Refining a nanobody against a glutaredoxin domain-containing protein

The target is a glutaredoxin domain-containing protein from Bacillaceae.

Target sequence: MKKNYGVTVFTMPHCPACINLKKWLIKENITFTEKDIIKDLKAQKEFEDLSLKYTPTIFIENGEETHKFIGAPIKELEKILLSESSSK

Starting nanobody, numbered sequentially along the chain: QVQLQESGGGLVQPGGSLRLSCAASGSINSNQYVGWYRQAPGKQREPVAISFSPSDNYYAEPVKGRFTISRDNAQNKVYLQMNSLKPEDTAVYYCWLFDRRQMKFSWGQGTQVTVSS

Predicted structure:
């Protein structure tokens, strides 16, 4: 089983990196919350309040740590979301 | 800071039409998304129509086929043609702009549209 992380992605329409990221998340069966900063006014306000400057922006949380990524850095995301030791 | 000023709101009977206009103080080109949101009494503001480019638009489901967004980049204006108006369309309509280069949002002050017999 994959690690138990909360994944949140800030996106907007006409964003190729956003499309690429969502396709990868779906392919890897990773549950995520999409926050479209254009269509979702609450997401728009969060984006501004956090002073974010780029889409996609990804937050990965497990209750103790929050990881933030800009763009679609698939290899870095694999290390956090898909990397499991052989031990259970 | 881009300033936006709406016009064209008013009172109209069900089935009628209105055309909203929005004048922008800055450029509307490929770096700007422009559009219209609305807020009905007691409800949250919601997107109505957004122009991503002259040929690529989004419409909220309740307005598809009845509303048409267009832009005039040369005049820095955006329009909303509203046909077959219903009482449910009663709201304050806000012009909206997103500058993709700066990643900043701008809002107009709103224009009232009331659809009532």
């Amino acid at each position: 089983m994959k690690k138990n992380y909360g994944v949140t992605v800030f996106t907007m329409p006409h964003c190729p990196a956003c499309i690429n990221l969502k396709k990868w998340l779906i392919k890897e069966n990773i549950t995520f919350t999409e926050k479209d900063i254009i269509k979702d006014l609450k997401a728009q306000k969060e984006f501004e309040d956090l002073s974010l400057k780029y889409t996609p922006t990804i937050f990965i949380e497990n209750g103790e740590e929050t990881h933030k990524f800009i763009g679609a850095p698939i290899k870095e995301l694999e290390k956090i979301l898909l990397s499991e030791s052989s031990s259970k | 800071q881009v300033q936006l000023q709406e016009s064209g709101g008013g009172l109209v009977q069900p089935g009628g039409s209105l055309r909203l206009s929005c004048a922008a103080s800055g450029s509307i080109n490929s770096n700007q998304y422009v559009g219209w949101y609305r807020q009905a009494p007691g409800k949250q503001r919601e997107p109505v129509a957004i122009s991503f480019s002259p040929s690529d638009n989004y419409y909220a489901e309740p307005v598809k086929g009845r509303f048409t967004i267009s832009r005039d980049n040369a005049q820095n204006k955006v329009y909303l043609q509203m046909n077959s108006l219903k009482p449910e369309d009663t709201a304050v309509y806000y012009c909206w702009l997103f500058d993709r280069r700066q990643m900043k949002f701008s809002w107009g002050q709103g224009t009232q549209v009331t659809v009532s017999s």

All structures and binding effects described here are computed predictions, and none has been measured.

Q: What does glutamine in place of Phe105, in the binder's CDR3, do?

A: Predicted binding is reduced. The phenylalanine lies against the target's Ile37, Gln44 and Glu48, whereas glutamine reaches only Gln44, with a hydrogen bond. That bond seems not to repay the loss of a broad nonpolar surface. The starting design remains the parent, the best so far on which each step builds.

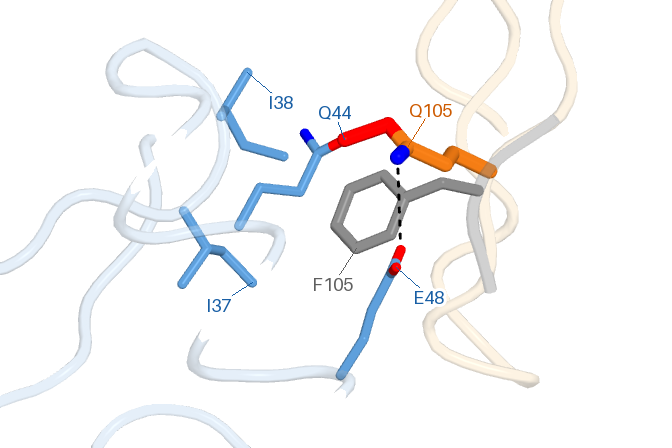
Glutamine in place of Phe105 near the target's Ile37, Gln44 and Glu48, with the old side chain gray, the new one orange and target residues blue. These views use one predicted model apiece and draw its polar contacts as dashes; the description keeps to bonds found in a majority of the models.

Q: What about serine in place of Phe105, together with tryptophan in place of Phe52 in CDR2?

A: Predicted binding is essentially unchanged. Serine keeps only a hydrogen bond to the target's Gln44. Tryptophan retains the old ring's contacts with the target's Pro13 and His14 and extends to Ile38 and Lys39. A gain at one site may offset a loss at the other, but the pair cannot be separated, and neither swap is kept.

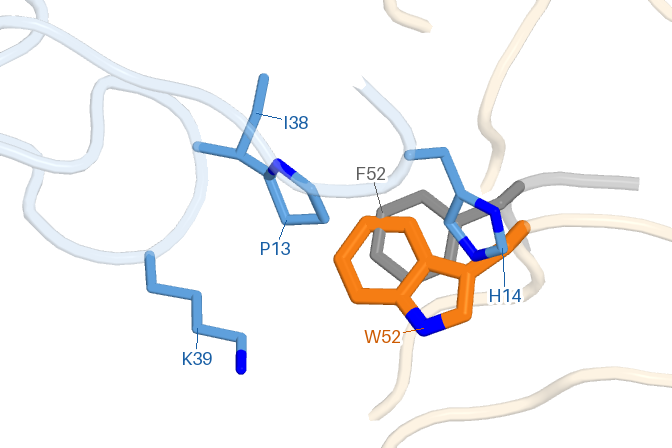
Tryptophan in place of Phe52, beside the target's Pro13, His14, Ile38 and Lys39.

Q: How does the binder fare with glutamate in place of Phe105?

A: It is predicted to bind worse, and the swap is dropped. The binder adopts a different pose, with the glutamate hydrogen bonding to the target's His14. The ring's former site includes the target's Glu48, probably an unwelcome neighbour for another negative charge.

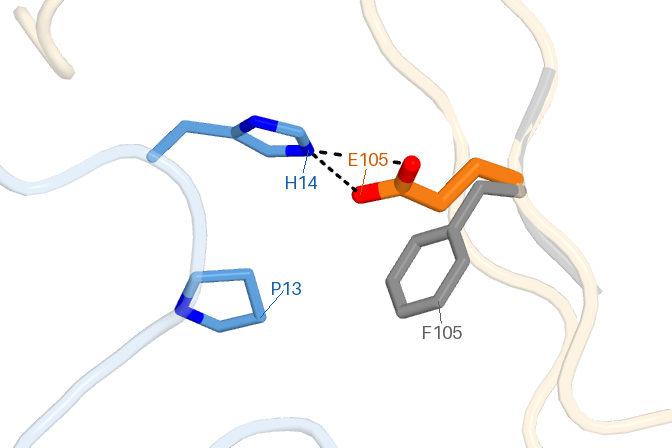
Glutamate in place of Phe105 near the target's Pro13 and His14, with the old binder laid onto the new pose.

Q: In CDR1, what follows from glutamate in place of Tyr33?

A: Predicted affinity is lower, so the tyrosine stays. It hydrogen bonds to the backbone of the target's Pro13 and rests against Ile38. With glutamate, no reliable pose emerges, so we can only infer that a charged group suits this largely nonpolar patch poorly.

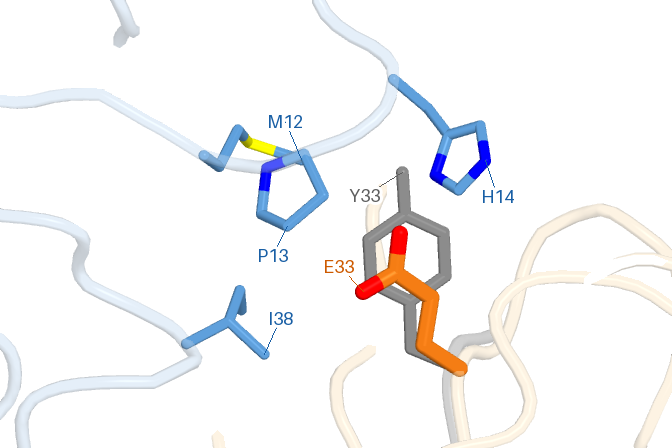
Glutamate in place of Tyr33, with the target's Met12, Pro13, His14 and Ile38.

Q: Does leucine in place of Ile50, in CDR2, make a difference?

A: Predicted binding stays about the same. Both side chains only graze the target's Ile38, and exchanging similar hydrophobic residues at such a light contact plausibly matters little. The binder's Phe105 also reaches Ile38 in this model, but the parent stands.

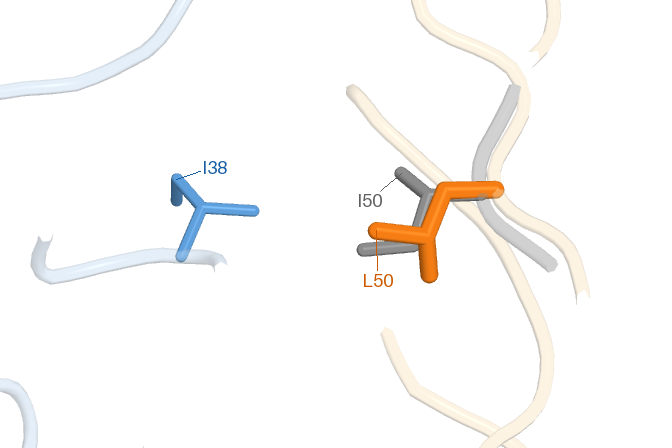
Leucine in place of Ile50, next to the target's Ile38.

Q: What is the effect of tyrosine in place of Phe52?

A: Predicted binding is improved, and this design becomes the parent. Either ring sits against the target's Pro13 and His14, both good partners for an aromatic face. Tyrosine adds a hydroxyl but no evident new interaction, so the contacts leave the gain unexplained.

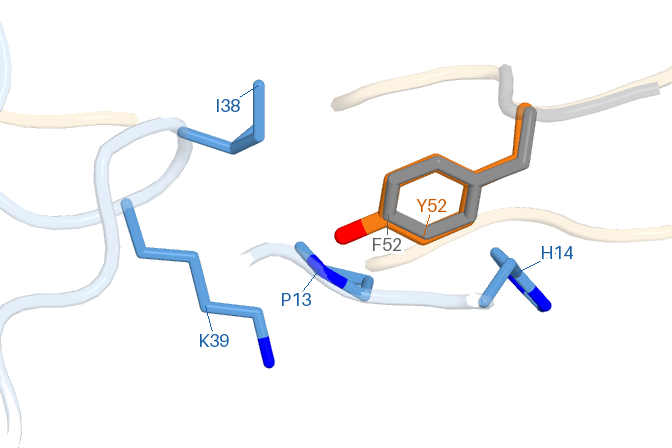
Tyrosine in place of Phe52, with the target's Pro13, His14, Ile38 and Lys39.

Q: What happens in CDR3 with isoleucine in place of both Trp96 and Phe98?

A: The modelled interaction gets weaker, and both swaps are discarded. In the parent, Trp96 presses on the target's Ile38 and hydrogen bonds to Gln44, while Ile96 merely brushes Gln44. Ile98 holds on to Ile38 but loses the phenylalanine's contact with the target's Met12. The binder's Tyr33 and Arg100 pick up Met12, yet the smaller side chains apparently leave too much uncovered.

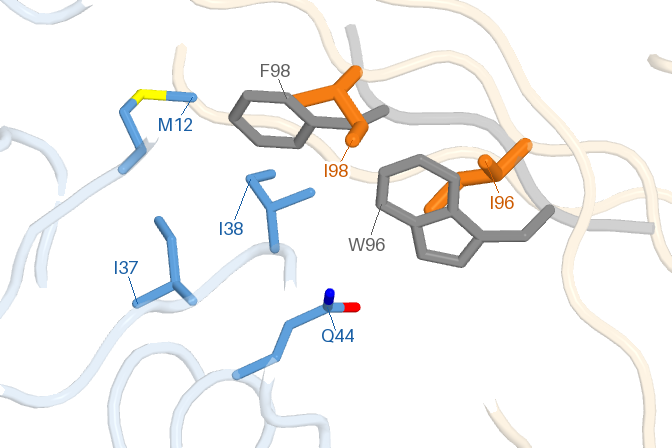
Isoleucine in place of Trp96 and Phe98, near the target's Met12, Ile37, Ile38 and Gln44.

Q: Now take tryptophan in place of Tyr33, with glutamate in place of Tyr58 in CDR2. What results?

A: The pair is predicted to strengthen binding, and both swaps enter the parent. Tryptophan gives up the hydrogen bond to the backbone of the target's Pro13 but spreads across Met12, Pro13, His14 and Ile38. Where Tyr58 simply leaned on the target's Lys39, glutamate forms a salt bridge with it. Wider nonpolar coverage and complementary charge are both plausible contributors, though their shares are unknown.

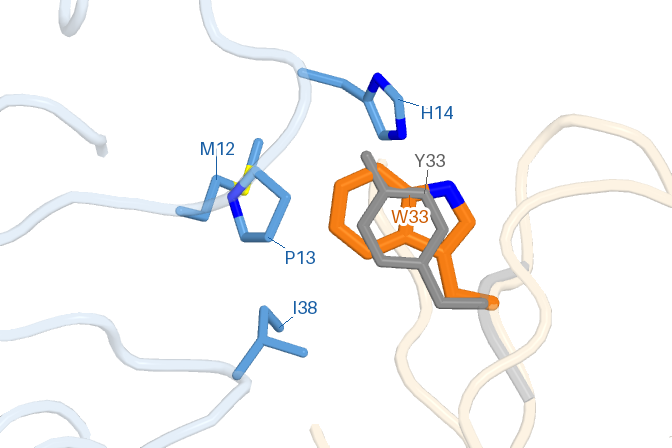
Tryptophan in place of Tyr33, beside the target's Met12, Pro13, His14 and Ile38.

Q: How does glycine in place of Tyr52 compare?

A: Predicted affinity is far lower, and the parent is retained. Glycine has no side chain to lay against the target's Pro13 and His14, and the complex no longer settles into a trustworthy pose. The ring probably helps anchor the binder, although glycine may also loosen CDR2 itself.

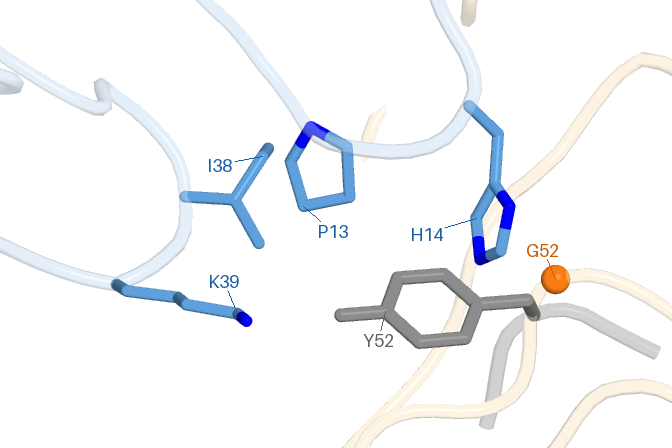
Glycine in place of Tyr52, with the target's Pro13, His14, Ile38 and Lys39.

Q: What comes of arginine in place of Lys104, in CDR3?

A: Predicted binding is about unchanged. The lysine sits near the target's Lys53, one positive charge beside another. Arginine keeps that charge and finds no lasting contact with the target in this model. The parent keeps its lysine.

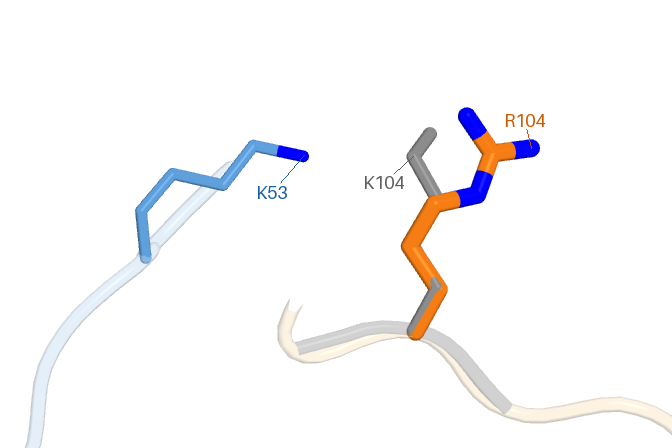
Arginine in place of Lys104, with the target's Lys53.

Q: And next door, leucine in place of Met103?

A: This design is predicted to bind worse and is set aside. Both side chains touch the target's Met12, Phe47, Lys53 and Tyr54, so the contacts do not account for the drop. Perhaps flexible, unbranched methionine follows this surface more closely than leucine can.

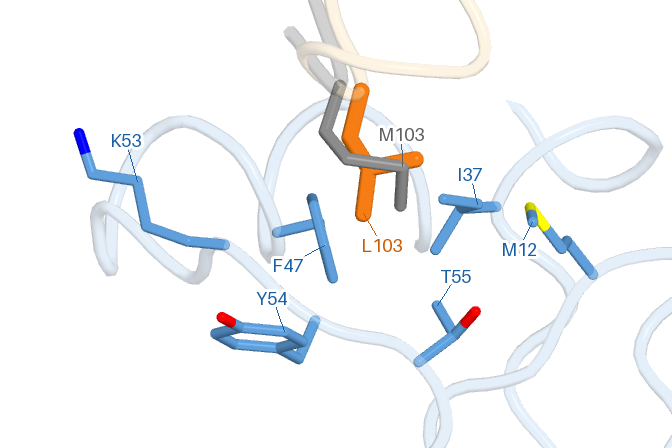
Leucine in place of Met103, among the target's Met12, Phe47, Lys53 and Tyr54.

Q: What do methionine in place of Ile50 and asparagine in place of Phe98 do together?

A: The modelled interaction gets much weaker, and neither is kept. Methionine rests on the target's Ile38, which isoleucine only skimmed. Asparagine, however, loses Ile38 and hardly reaches the target's Met12, both of which Phe98 covered. The binder's Trp33 also loses Ile38, and its Met103 loses the target's Tyr54. A small polar residue in this hydrophobic cluster is a likely cause, though the step does not isolate it.

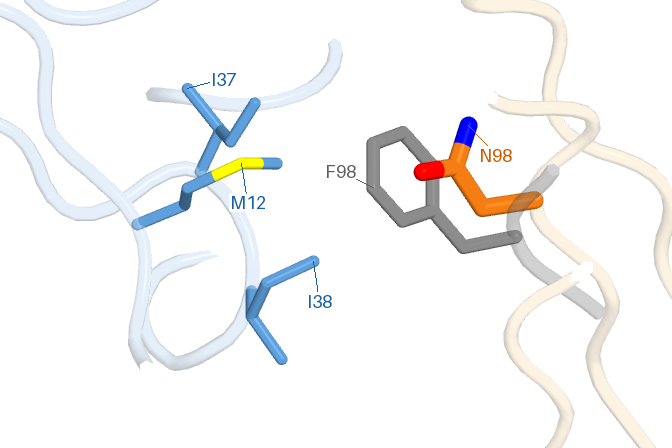
Asparagine in place of Phe98, near the target's Met12, Ile37 and Ile38.

Q: Consider threonine in place of Asn57 in CDR2, with leucine in place of Arg100 and arginine in place of Lys104 in CDR3. How does this design do?

A: Predicted affinity is higher, and all three swaps pass into the parent. Position 57 has no stable target contact before or after, and Leu100 just brushes the target's Met12, where Arg100 had no firm partner. Arg104 now lies along the target's Glu48 and Lys53 and hydrogen bonds to the backbone of its Leu52, despite the like charge on Lys53.

Elsewhere, the binder's Tyr37 and Ile50 engage the target's Lys39, its Phe98 takes over Ile37 from Phe105, and its Met103 leaves the target's Lys53 and Tyr54. Since Arg104 alone made no real difference, the gain seems to need at least one companion swap. Removing the positive charge at position 100 might let CDR3 settle differently.

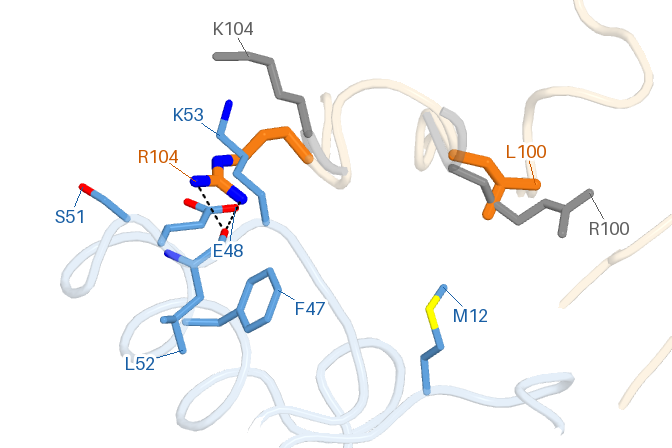
Arginine in place of Lys104 and leucine in place of Arg100, with the target's Met12, Glu48, Leu52 and Lys53.

Q: What is the outcome of glutamine in place of Tyr52, plus phenylalanine in place of Met103?

A: Predicted binding is sharply reduced, so the parent stands. There is no dependable pose to inspect. Glutamine removes the ring that meets the target's Pro13 and His14, while phenylalanine puts a rigid group where methionine fits against the target's Met12 and Phe47. Either could be responsible.

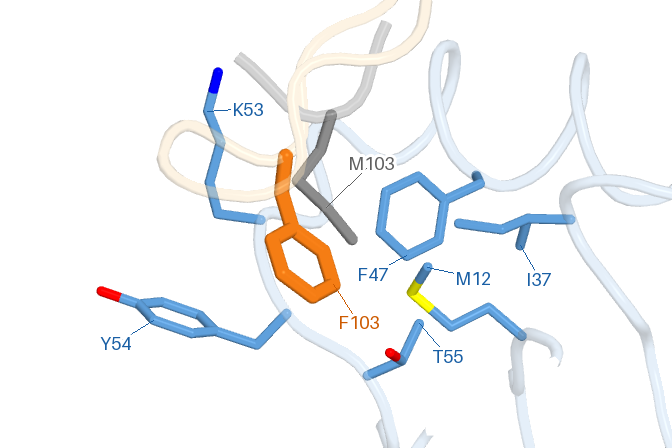
Phenylalanine in place of Met103, with the target's Met12, Phe47, Lys53 and Tyr54.

Q: How does the binder respond to threonine in place of Asp56, in CDR2?

A: Predicted affinity hardly moves. Aspartate hydrogen bonds to the target's His14, which threonine only grazes, while the binder's Met103 regains the target's Lys53. The hydrogen bond therefore looks dispensable, perhaps because water can satisfy the same groups. The swap is not adopted.

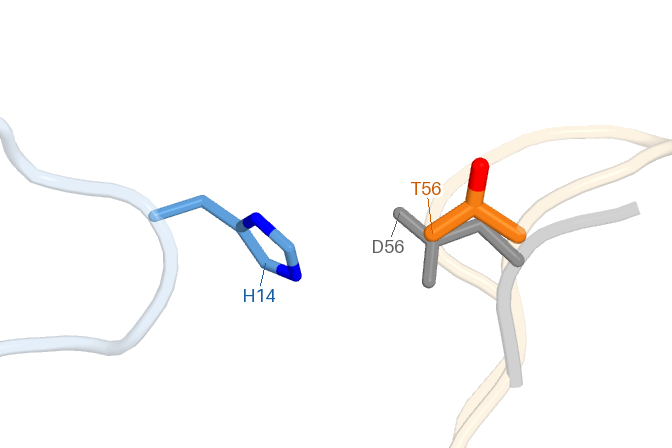
Threonine in place of Asp56, beside the target's His14.

Q: What if three starting residues return, with tyrosine in place of Trp33, phenylalanine in place of Tyr52 and lysine in place of Arg104?

A: The design is predicted to bind far worse, and the parent is kept. Tyr33 recovers its hydrogen bond to the backbone of the target's Pro13 but covers less, losing Met12 and His14. Phe52 has the same partners as tyrosine. Lys104 scarcely reaches the target's Lys53 and lacks arginine's hold on Glu48 and the Leu52 backbone. Added contacts from the binder's Leu100, Met103 and Phe105 evidently fall short. The result supports the parent's three residues as a group, without ranking them.

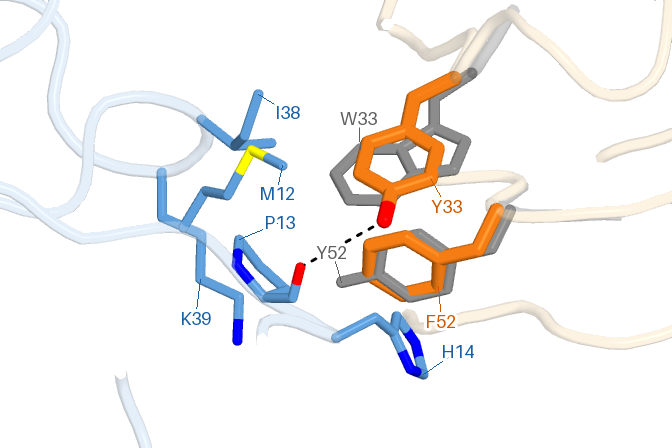
Tyrosine in place of Trp33 and phenylalanine in place of Tyr52, near the target's Met12, Pro13, His14 and Ile38.

Q: What does glutamate in place of Pro54, in CDR2, bring?

A: The modelled interaction is about as strong as before. Neither residue holds a contact with the target, so the new charge presumably has nothing to pair with. The proline stays.

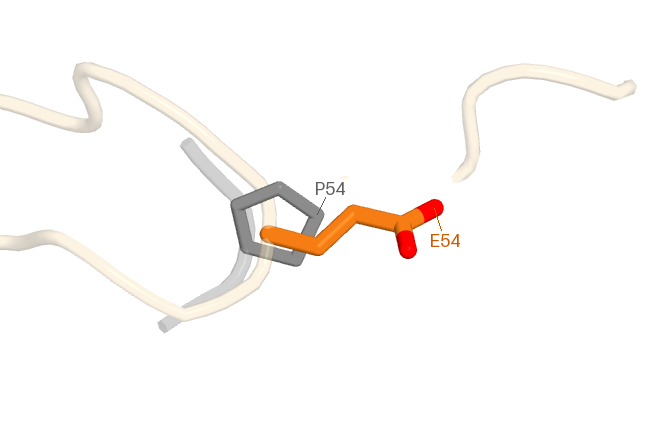
Glutamate in place of Pro54, with no target residue close enough to draw.

Q: How about serine in place of Tyr52, alongside isoleucine in place of Met103?

A: Together they are predicted to weaken binding greatly, and both are dropped. No convincing pose is found. Serine is probably too small to cover the target's Pro13 and His14, and branched isoleucine may fit poorly against its Met12 and Phe47. Both ideas agree with the single swaps at these positions, but the blame cannot be divided.

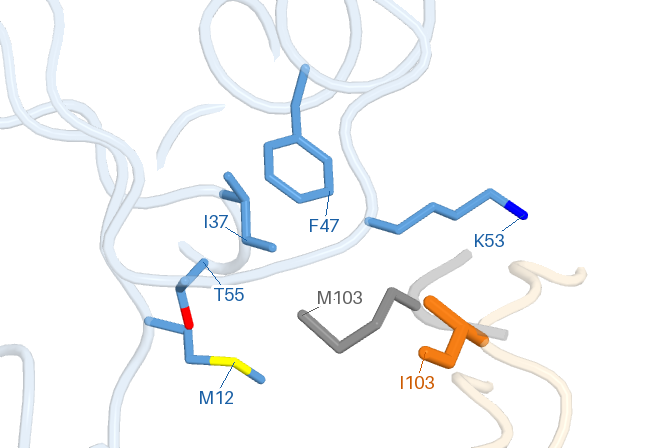
Isoleucine in place of Met103 near the target's Met12, Ile37 and Phe47, with the variant laid onto the earlier design's pose.

Q: What happens with asparagine in place of Phe105?

A: Predicted affinity is lower, and the phenylalanine remains. In this parent the ring lies against the target's Ile38 and Gln44. Asparagine hydrogen bonds to Gln44 and Glu48 but loses Ile38, and the binder's Tyr37, Ile50 and Phe98 each give up a contact too. As with glutamine, polar bonds seem a poor exchange for the ring's packing.

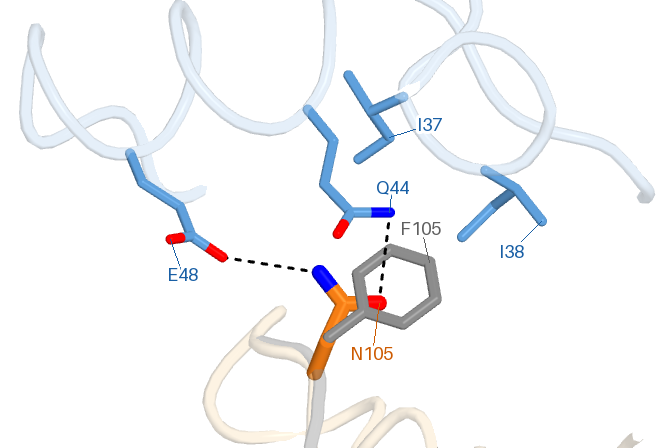
Asparagine in place of Phe105, with the target's Ile37, Ile38, Gln44 and Glu48.

The best design overall carries Trp33, Tyr52, Thr57, Glu58, Leu100 and Arg104 as its changes from the start. It is predicted to bind far better than the starting nanobody, and its interface is modelled with confidence.

Final sequence: QVQLQESGGGLVQPGGSLRLSCAASGSINSNQWVGWYRQAPGKQREPVAISYSPSDTEYAEPVKGRFTISRDNAQNKVYLQMNSLKPEDTAVYYCWLFDLRQMRFSWGQGTQVTVSS

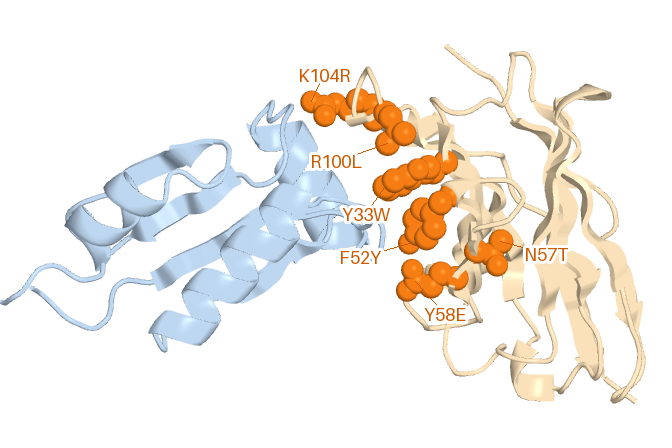
The whole final complex, with the target pale blue, the binder pale orange and the side chains that differ from the start as orange spheres.

For this target, the predictions favor broad aromatic cover of the loop residues Met12, Pro13, His14, Ile37 and Ile38. The binder supplies it with tryptophan at 33, tyrosine at 52, tryptophan at 96 and phenylalanine at 98 and 105. Methionine is preferred at 103, against the target's Met12 and Phe47. The framework residues Tyr37, Arg45 and Trp107, never varied here, surround the target's Leu41, and Tyr37 also hydrogen bonds to the backbone of Ile38 and Lys39.

Around this core, the favored design has glutamate at 58 to pair with the target's Lys39, and arginine at 104 to reach its Glu48 and Leu52 backbone, though each was gained only alongside other swaps. Binder positions 50, 54 and 56 tolerate the single swaps tried.

The predictions argue against small, polar or charged replacements for the core rings, even when they offer a new hydrogen bond, and against branched side chains at 103.